Client: The target is a methylated-DNA--[protein]-cysteine S-methyltransferase from Prevotella, possibly a single domain: MRLLNAECIIAPSAVLEETKKELDEYFAGKRHTFEIPLHPVGTDFQKQVWQALLEIPYGETRTYKEIAQKINKMKGIRAVAQAIGANGISILIPCHRVIGTNRSLTGYAGGIEAKRLLLNIECQNTPYD

The starting minibinder is: ESSFSLRYRREGNISTLEYSDDDGISGVAKYRNGRVKARFGKKKNASEALREFFRELKKNPDDPELLELFEIHVLIRKKMREYLRNR

Backbone model:
Amino acid sequence: MRLLNAECIIAPSAVLEETKKELDEYFAGKRHTFEIPLHPVGTDFQKQVWQALLEIPYGETRTYKEIAQKINKMKGIRAVAQAIGANGISILIPCHRVIGTNRSLTGYAGGIEAKRLLLNIECQNTPYD
Amino acid sequence: ESSFSLRYRREGNISTLEYSDDDGISGVAKYRNGRVKARFGKKKNASEALREFFRELKKNPDDPELLELFEIHVLIRKKMREYLRNR
Repeated sequence: MRLLNAECIIAPSAVLEETKKELDEYFAGKRHTFEIPLHPVGTDFQKQVWQALLEIPYGETRTYKEIAQKINKMKGIRAVAQAIGANGISILIPCHRVIGTNRSLTGYAGGIEAKRLLLNIECQNTPYD
Repeated sequence: ESSFSLRYRREGNISTLEYSDDDGISGVAKYRNGRVKARFGKKKNASEALREFFRELKKNPDDPELLELFEIHVLIRKKMREYLRNR
């Protein structure tokens, strides 16, 4: 969809309205996957990392090392962590599902409180404190 | 009421993007023939994300997918803030 050449005031688009609806359902605990088509902008490496994040199921987590291993970049774990932190489409690309060892909550751009909230929405067993 | 505003406007070869929200983040970018001038508010962490979006927009000023991503980014931030406030 192309934007108009005229002024676009804060008005709903079909994509924004659907995104709002799906986010409301997610925060209510009623939605586990998003149907919003995404075209993230970034380097090929960033997109590779973000694709690996999209493959983490709702309610599951991975470590930074596991993501690096999945994309065959074990010597670049720091670069993987930086790419995870550069994700501009939080929640829909689930960077909050990558955690440190021993369930440590580190490295979330929205802050640790936001990361804890998201994980606890998705958690079926042990809440994160 | 909690709010944000995002306005995108194109008049000929000039594109204007204005953003503000209730976190104190605001910015205006104007684009003409691949040139961009942008100003951002005080809040550093959120301003860095906005600077990255504007930096990419400078490369492709009329890319509708990039503008849509920016709008989605802002919507997500607003929803997260609402739910953090209500915990």

Where do they meet?

Consultant: The binder's second helix lies across a largely hydrophobic target surface: helical residues from Val15 to Phe27 and Glu113 to Leu118, plus loops at His39 to Val41 and Gly88 to Ile91. All structures and binding outcomes here are computed, not measured.

Client: The first trial is Leu69Asn+Glu71Gln. Binder Leu69 rests on target His39, Pro40 and Ile89, and Glu71 on target Leu16.

Consultant: The pair is predicted to improve binding and becomes the current lead. Asn69 hydrogen-bonds to the backbone of target His39, and Gln71 to that of Ala11. Either amide may help by satisfying exposed backbone.

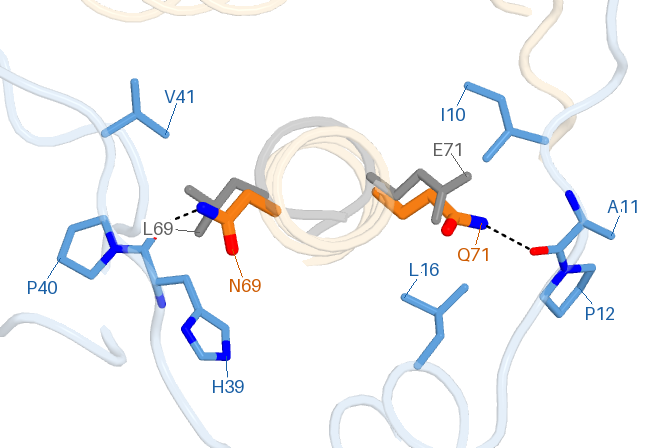
Leu69Asn+Glu71Gln near target Ala11, Leu16 and His39, with old side chains gray, new ones orange and target residues blue. Here and below, any dashes link polar atoms that lie close in one sampled model; the description keeps to bonds found in a majority of the models.

Client: What about Ser3Arg+Leu66Thr+Ile72Leu? Ser3 has no steady contact, Leu66 packs against target Val41, and Ile72 grazes Leu16, Thr19 and Ile89.

Consultant: Predicted binding is about level, so the current lead stays. Leu72 packs more firmly, but Thr66 loosens and the pose shifts, costing backbone bonds between binder and target strands. These effects may cancel.

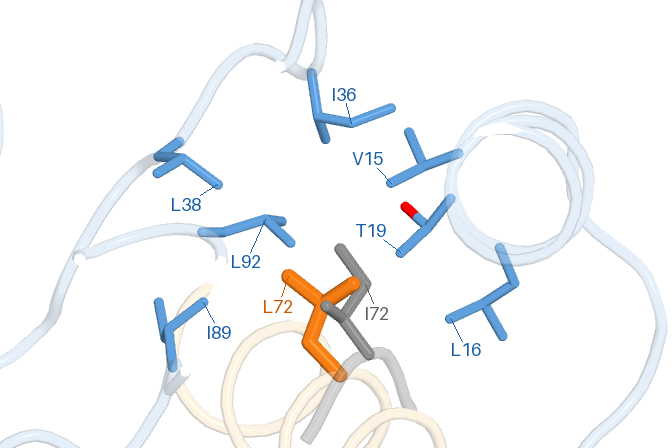
Ile72Leu beside target Leu16, Thr19 and Ile89.

Client: And Glu65Asp+Leu66Thr+Ile72Leu, where Glu65 leans on target His39?

Consultant: The calculation shows no clear preference, and nothing is kept. Asp65 retains His39 and Leu72 again packs closer, but a strand bond and a salt bridge disappear.

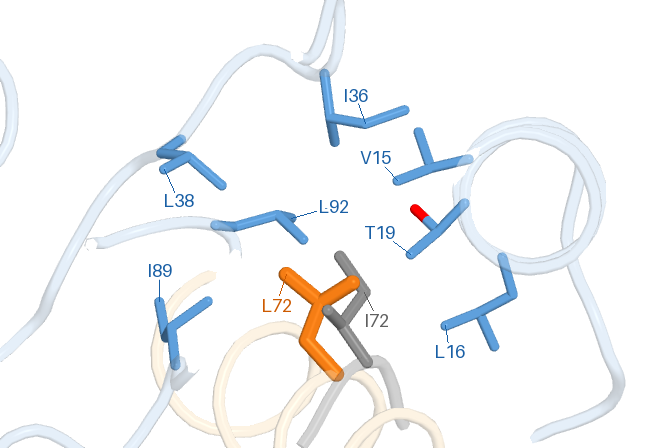
Ile72Leu among target Val15, Leu16, Thr19 and Ile89.

Client: Just Glu65Asp+Ile72Leu, leaving Leu66 on target Val41?

Consultant: This predicts about the same and is set aside. Leu72 meets target Thr19 and Ile89, while another strand bond goes, possibly offsetting that.

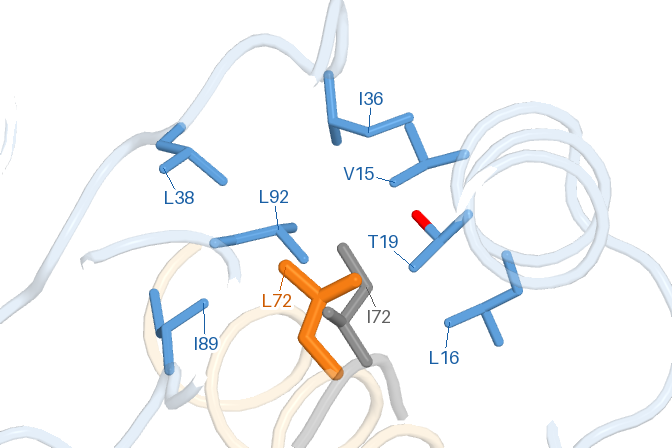
Ile72Leu near target Thr19 and Ile89.

Client: Next is Lys58Glu+Glu65Asp+Leu66Thr. Lys58 has no lasting contact; the others touch target His39 and Val41.

Consultant: It comes out ahead in the prediction and is now the current lead. Glu58 stays free, Asp65 keeps His39, and Thr66 only brushes Val41, so these contacts don't explain the gain.

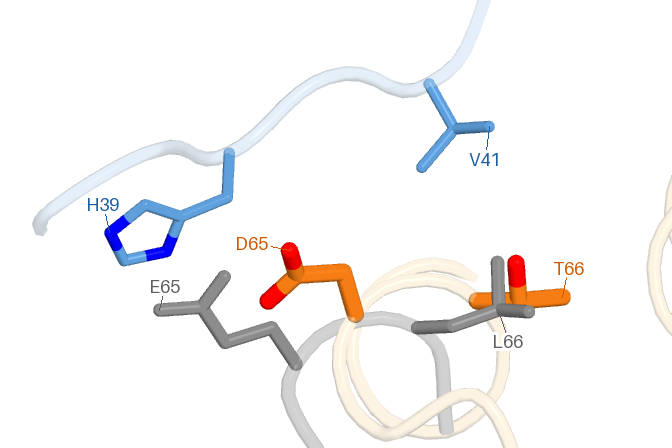
Glu65Asp+Leu66Thr beside target His39 and Val41.

Client: Glu52Arg+Asn69Tyr? Glu52 has no steady partner, while Asn69 bonds to target His39 and touches Ile89.

Consultant: The calculation favors this, and both carry forward. Arg52 reaches target Val41 and bonds to Ala86's backbone; Tyr69 trades its hydrogen bond for packing on Val41, Gly88 and Ile89. Wider coverage of these loops plausibly helps.

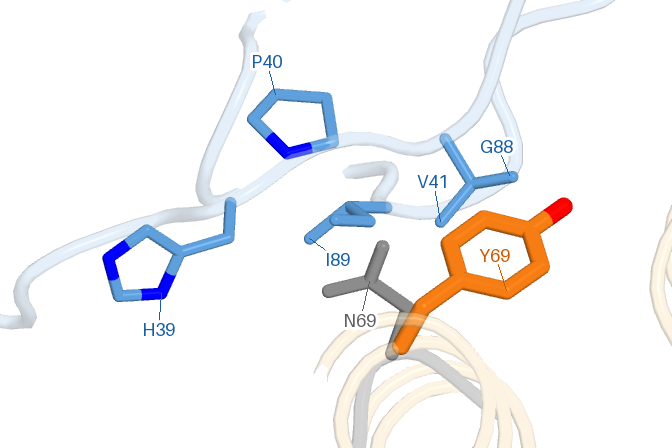
Asn69Tyr near target Val41, Gly88 and Ile89.

Client: Arg10Gly+Ile76Lys+Leu84Val? Arg10 skims target Leu4 to Ala6, Ile76 sits on Ile89 to Ile91, and Leu84 on Glu113 and Leu117.

Consultant: This is predicted to bind far worse and is dropped. No reliable pose emerges. Burying lysine's charge among isoleucines is a likely cause, though glycine could also weaken the binder's strand.

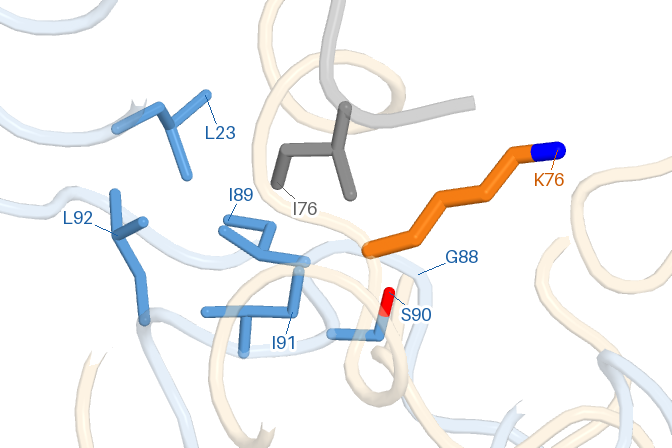
Ile76Lys, laid onto the earlier design's pose, near target Ile89, Ser90 and Ile91.

Client: Arg9Glu+Glu68Asp+Arg87Phe? Arg9 touches target Glu7, Glu68 meets Val15 and bonds to His39, and Arg87 pairs with Glu113 beside Leu117.

Consultant: It falls far behind in the prediction and is discarded. Glu9 and Phe87 lose contact, and Asp68 scarcely reaches Val15. Shortening that side chain and removing arginines near target acids could both hurt.

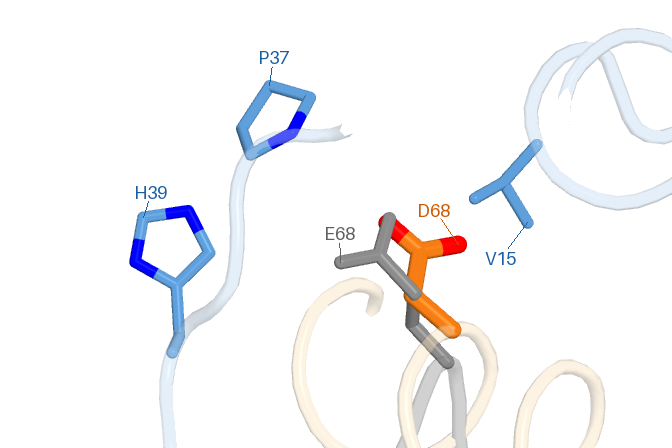
Glu68Asp near target Val15 and His39.

Client: Glu1Leu+Glu11Leu+Ile76Leu? The glutamates graze target Lys20 and Leu4, and Ile76 covers Ile89 to Ile91.

Consultant: The variant is expected to be a weaker binder and isn't kept. The leucines add packing on target Lys20, Asn5 and Leu23, respectively, leaving the setback unexplained.

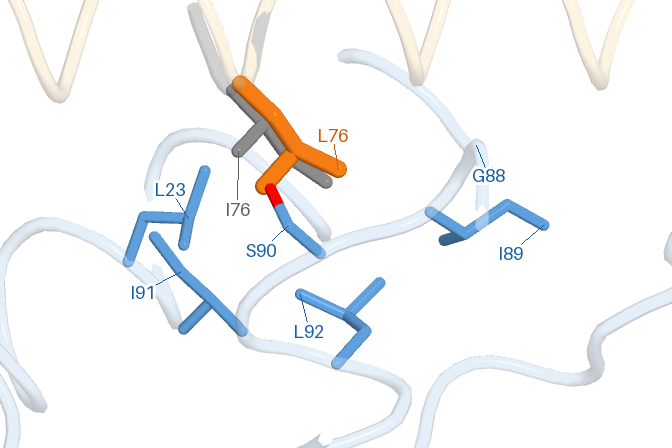
Ile76Leu near target Leu23, Ile89 and Ile91.

Client: Ser5Gln+Met80Leu? Ser5 has no steady contact; Met80 nestles against target Phe27, Ala114 and Leu118.

Consultant: Predicted binding hardly moves, so the current lead stands. Gln5 brushes target Ile9, and Leu80 swaps Ala114 for Ile91, apparently filling the hydrophobic patch comparably here.

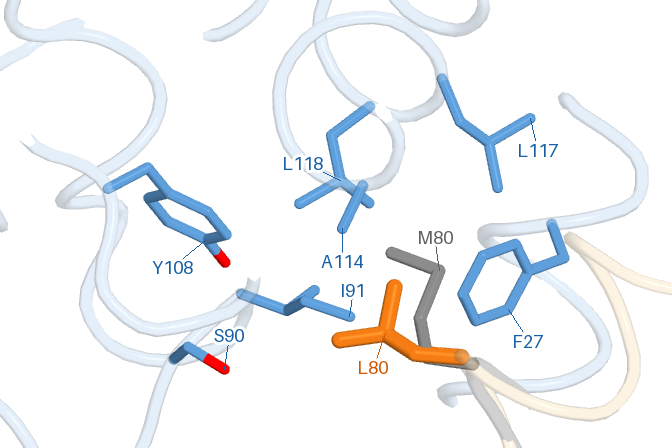
Met80Leu among target Phe27, Ile91, Ala114 and Leu118.

Client: Thr66Phe+His73Thr+Arg87Ile? Thr66 grazes target Val41, His73 bonds to Gly88's backbone, and Arg87 meets Glu113 and Leu117.

Consultant: The calculation strongly disfavors it, so it is dropped. All three pack, but the Gly88 hydrogen bond and Glu113 salt bridge vanish. Nonpolar contact may not replace them.

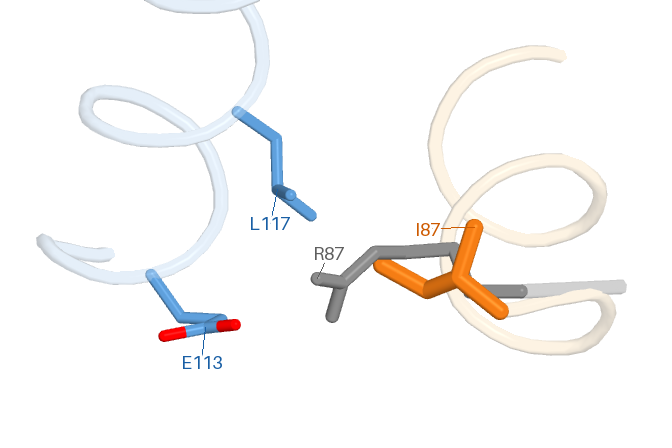
Arg87Ile beside target Glu113 and Leu117.

Client: Phe4Asp+Lys79Glu? Phe4 brushes target Leu16; Lys79 lies along Lys20 and Leu23, forming a salt bridge with Asp24.

Consultant: These are predicted to impair binding greatly, and neither stays. Asp4 loses contact, while Glu79 pairs with target Lys20 but sits near Asp24's like charge. Either substitution could be responsible.

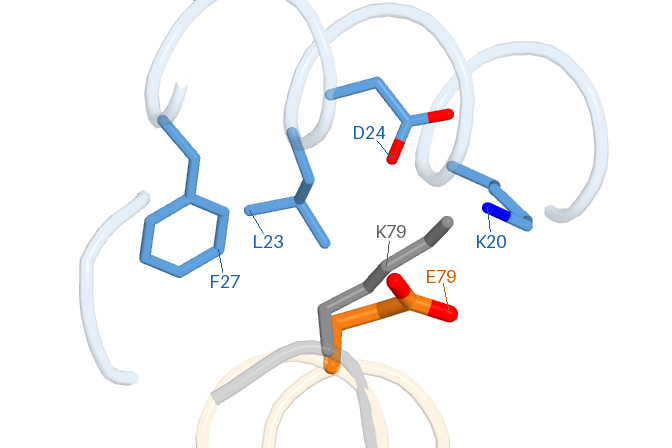
Lys79Glu near target Lys20, Leu23 and Asp24.

Client: Arg10Lys+Leu84Ile? Arg10 skims target Leu4 to Ala6, and Leu84 touches Glu113 and Leu117.

Consultant: Expect a much weaker binder; the current lead remains. Lys10 drifts toward target Met1, Ile84 loses Glu113, and the strands lose a backbone bond and salt bridge. Side-chain shape may matter at either position.

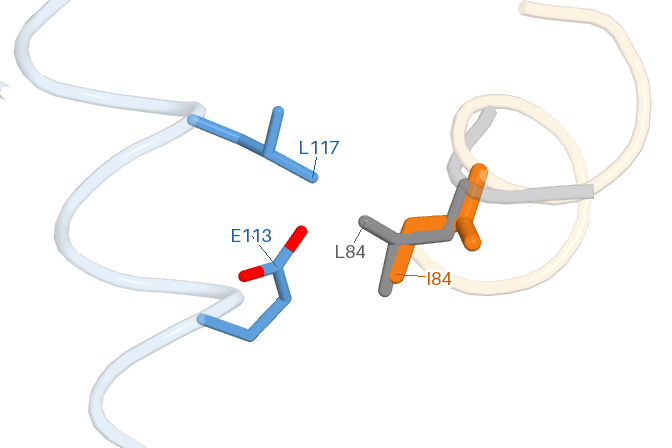
Leu84Ile beside target Glu113 and Leu117.

Client: Tyr69Asn+Ile72Leu+Tyr83Ala? Tyr69 covers target Val41, Gly88 and Ile89, Ile72 grazes Thr19 and Ile89, and Tyr83 contacts Phe27, Leu117 and Ile121.

Consultant: This is predicted to bind better and becomes the current lead. Asn69 bonds to the backbone of target His39 and Val41, Leu72 packs on Thr19 and Ile89, and Ala83 retains Phe27 and Leu117. The helix may seat more snugly, though Leu72 brings no net gain in earlier combinations.

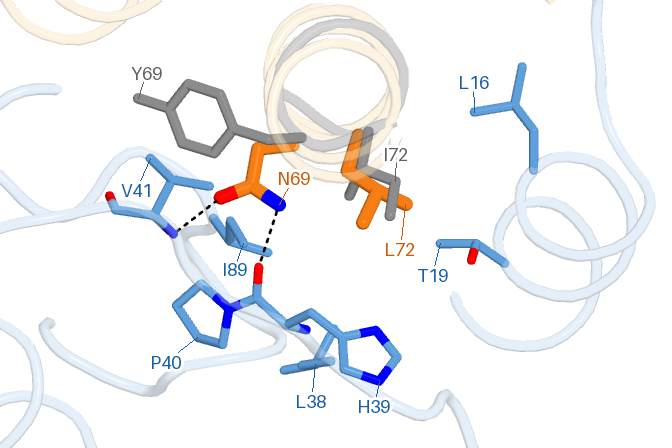
Tyr69Asn+Ile72Leu near target Thr19, His39, Val41 and Ile89.

Client: Ser3Arg+Phe4Asp? Ser3 is free of steady contacts, and Phe4 just reaches target Leu16.

Consultant: It comes out behind in the prediction and is left out. Neither new residue engages the target, and backbone bonds to target Cys8 and Ile10 go. Aspartate, a poor strand former, may unsettle that pairing.

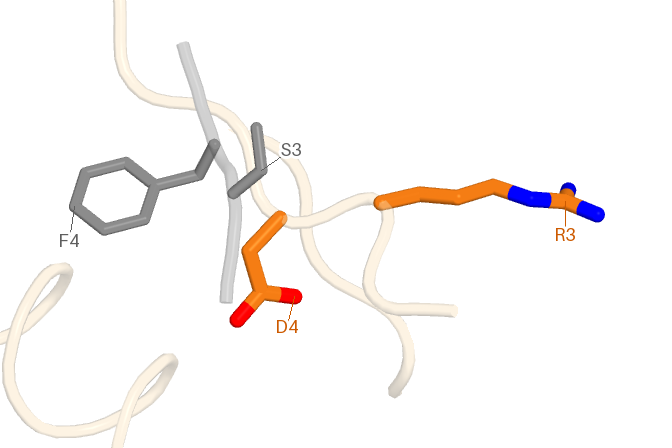
Ser3Arg+Phe4Asp, with the old binder laid onto the new pose and no target residue close enough to draw.

Client: Arg7Glu+Gly12Leu+Glu68Asp? Binder Arg7 pairs with target Glu7 and touches Ile9, Gly12 grazes Asn5, and Glu68 meets Val15.

Consultant: Predicted binding is far worse, so none is kept. All three lose contact, the pose moves, and strand bonds break. Repulsion from target Glu7 may contribute, as may the shorter Asp68.

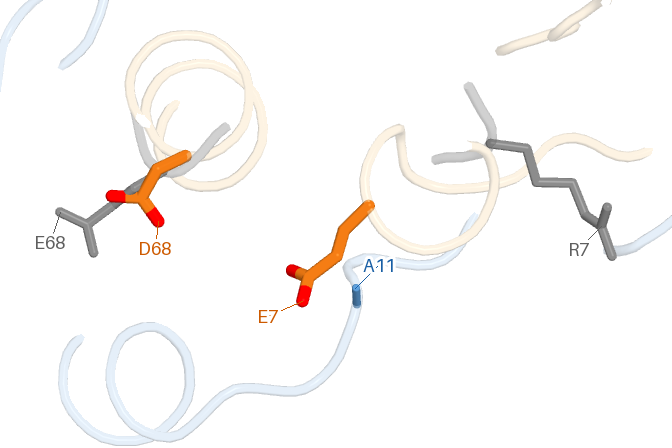
Arg7Glu+Glu68Asp near target Ala11, with the old binder laid onto the new pose.

Client: Ala49Ile+Lys79Glu? Ala49 brushes target Gly88; Lys79 touches Leu23 and pairs with Asp24.

Consultant: The prediction is roughly unchanged, and so is the current lead. Ile49 packs against Gly88 and Glu79 pairs with target Lys20. With opposite target charges nearby, position 79 can apparently switch partners.

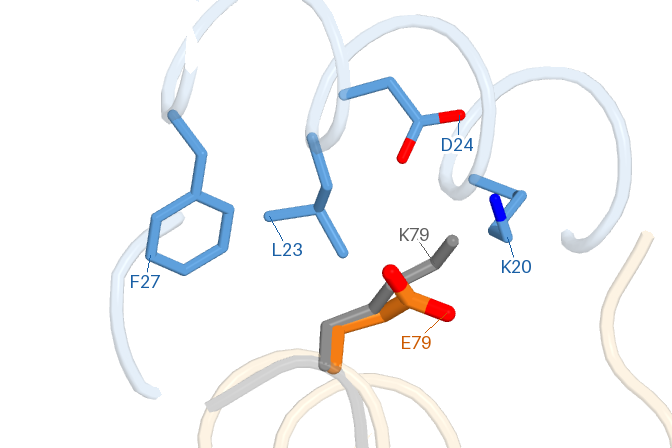
Lys79Glu between target Lys20 and Asp24.

Client: Ser5Gln+Phe53Tyr+Lys79Glu? Ser5 lacks a partner, Phe53 rests on target Ile10, and Lys79 meets Leu23 and Asp24.

Consultant: The calculation disfavors this set, which is dropped. Gln5 reaches target Ile9 and Glu79 pairs with Lys20, but Tyr53 leaves Ile10. Since the other two appear in neutral variants, suspicion falls on tyrosine's added hydroxyl.

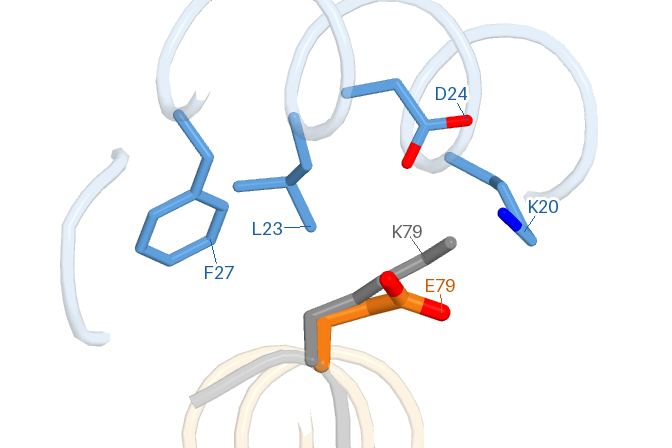
Lys79Glu beside target Lys20, Leu23 and Asp24.

Client: Ser3Arg+Met80Leu? Ser3 has no steady contact, and Met80 sits on target Phe27, Ala114 and Leu118.

Consultant: This is predicted to bind much worse and isn't kept. Arg3 touches target Pro12 and Leu80 keeps methionine's partners, while packing on Glu7, Val41 and Ala86 fades. Each appears in an earlier neutral variant, so the cause is unclear.

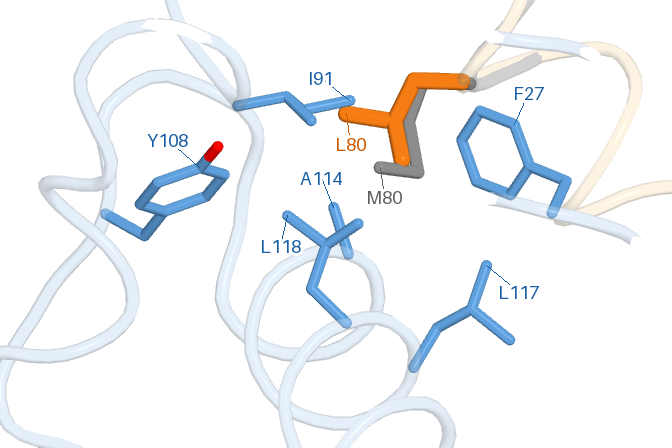
Met80Leu among target Phe27, Ala114 and Leu118.

Client: Which design is best overall?

Consultant: The one from the Tyr69Asn+Ile72Leu+Tyr83Ala trial, predicted to bind far better than the start, with a confidently modelled interface. Altogether it carries Glu52Arg+Lys58Glu+Glu65Asp+Leu66Thr+Leu69Asn+Glu71Gln+Ile72Leu+Tyr83Ala: ESSFSLRYRREGNISTLEYSDDDGISGVAKYRNGRVKARFGKKKNASEALRRFFRELEKNPDDPDTLENFQLHVLIRKKMREALRNR

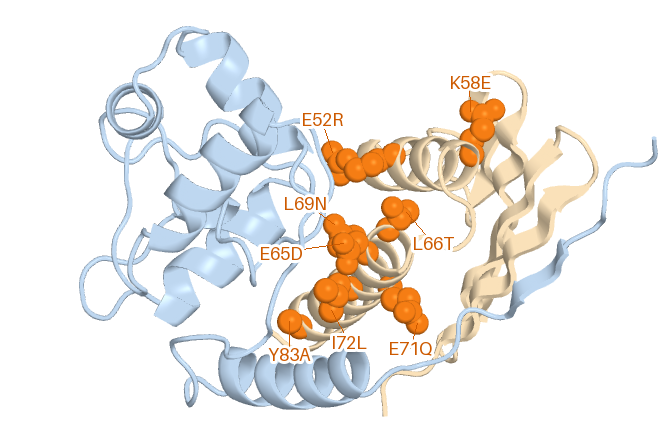
The final complex, with the target pale blue, the binder pale orange and side chains differing from the start as orange spheres.

Client: What does this target want from a binder?

Consultant: The predictions favor a helix presenting hydrophobic Leu72, Leu75, Ile76, Met80 and Leu84 to the target surface running from Leu16 past Ile89 to Leu117, with alanine sufficient at 83. Around it, they favor side chains that hydrogen-bond to target backbone: Arg52, Asn69, Gln71 and His73, although tyrosine also serves at 69. The binder's first strand pairs with target Ala6 to Ile10, supported by binder Arg7 opposite target Glu7 and binder Phe53 on Ile10. Binder position 79 can take either charge in some settings.

Disfavored variants suggest avoiding charge at binder position 76, acids at 4, 7 and 9, a shorter side chain at 68, beta-branching at 84, and replacement of Arg10, His73 or Arg87. Every substitution comes in combination, so each preference remains an inference.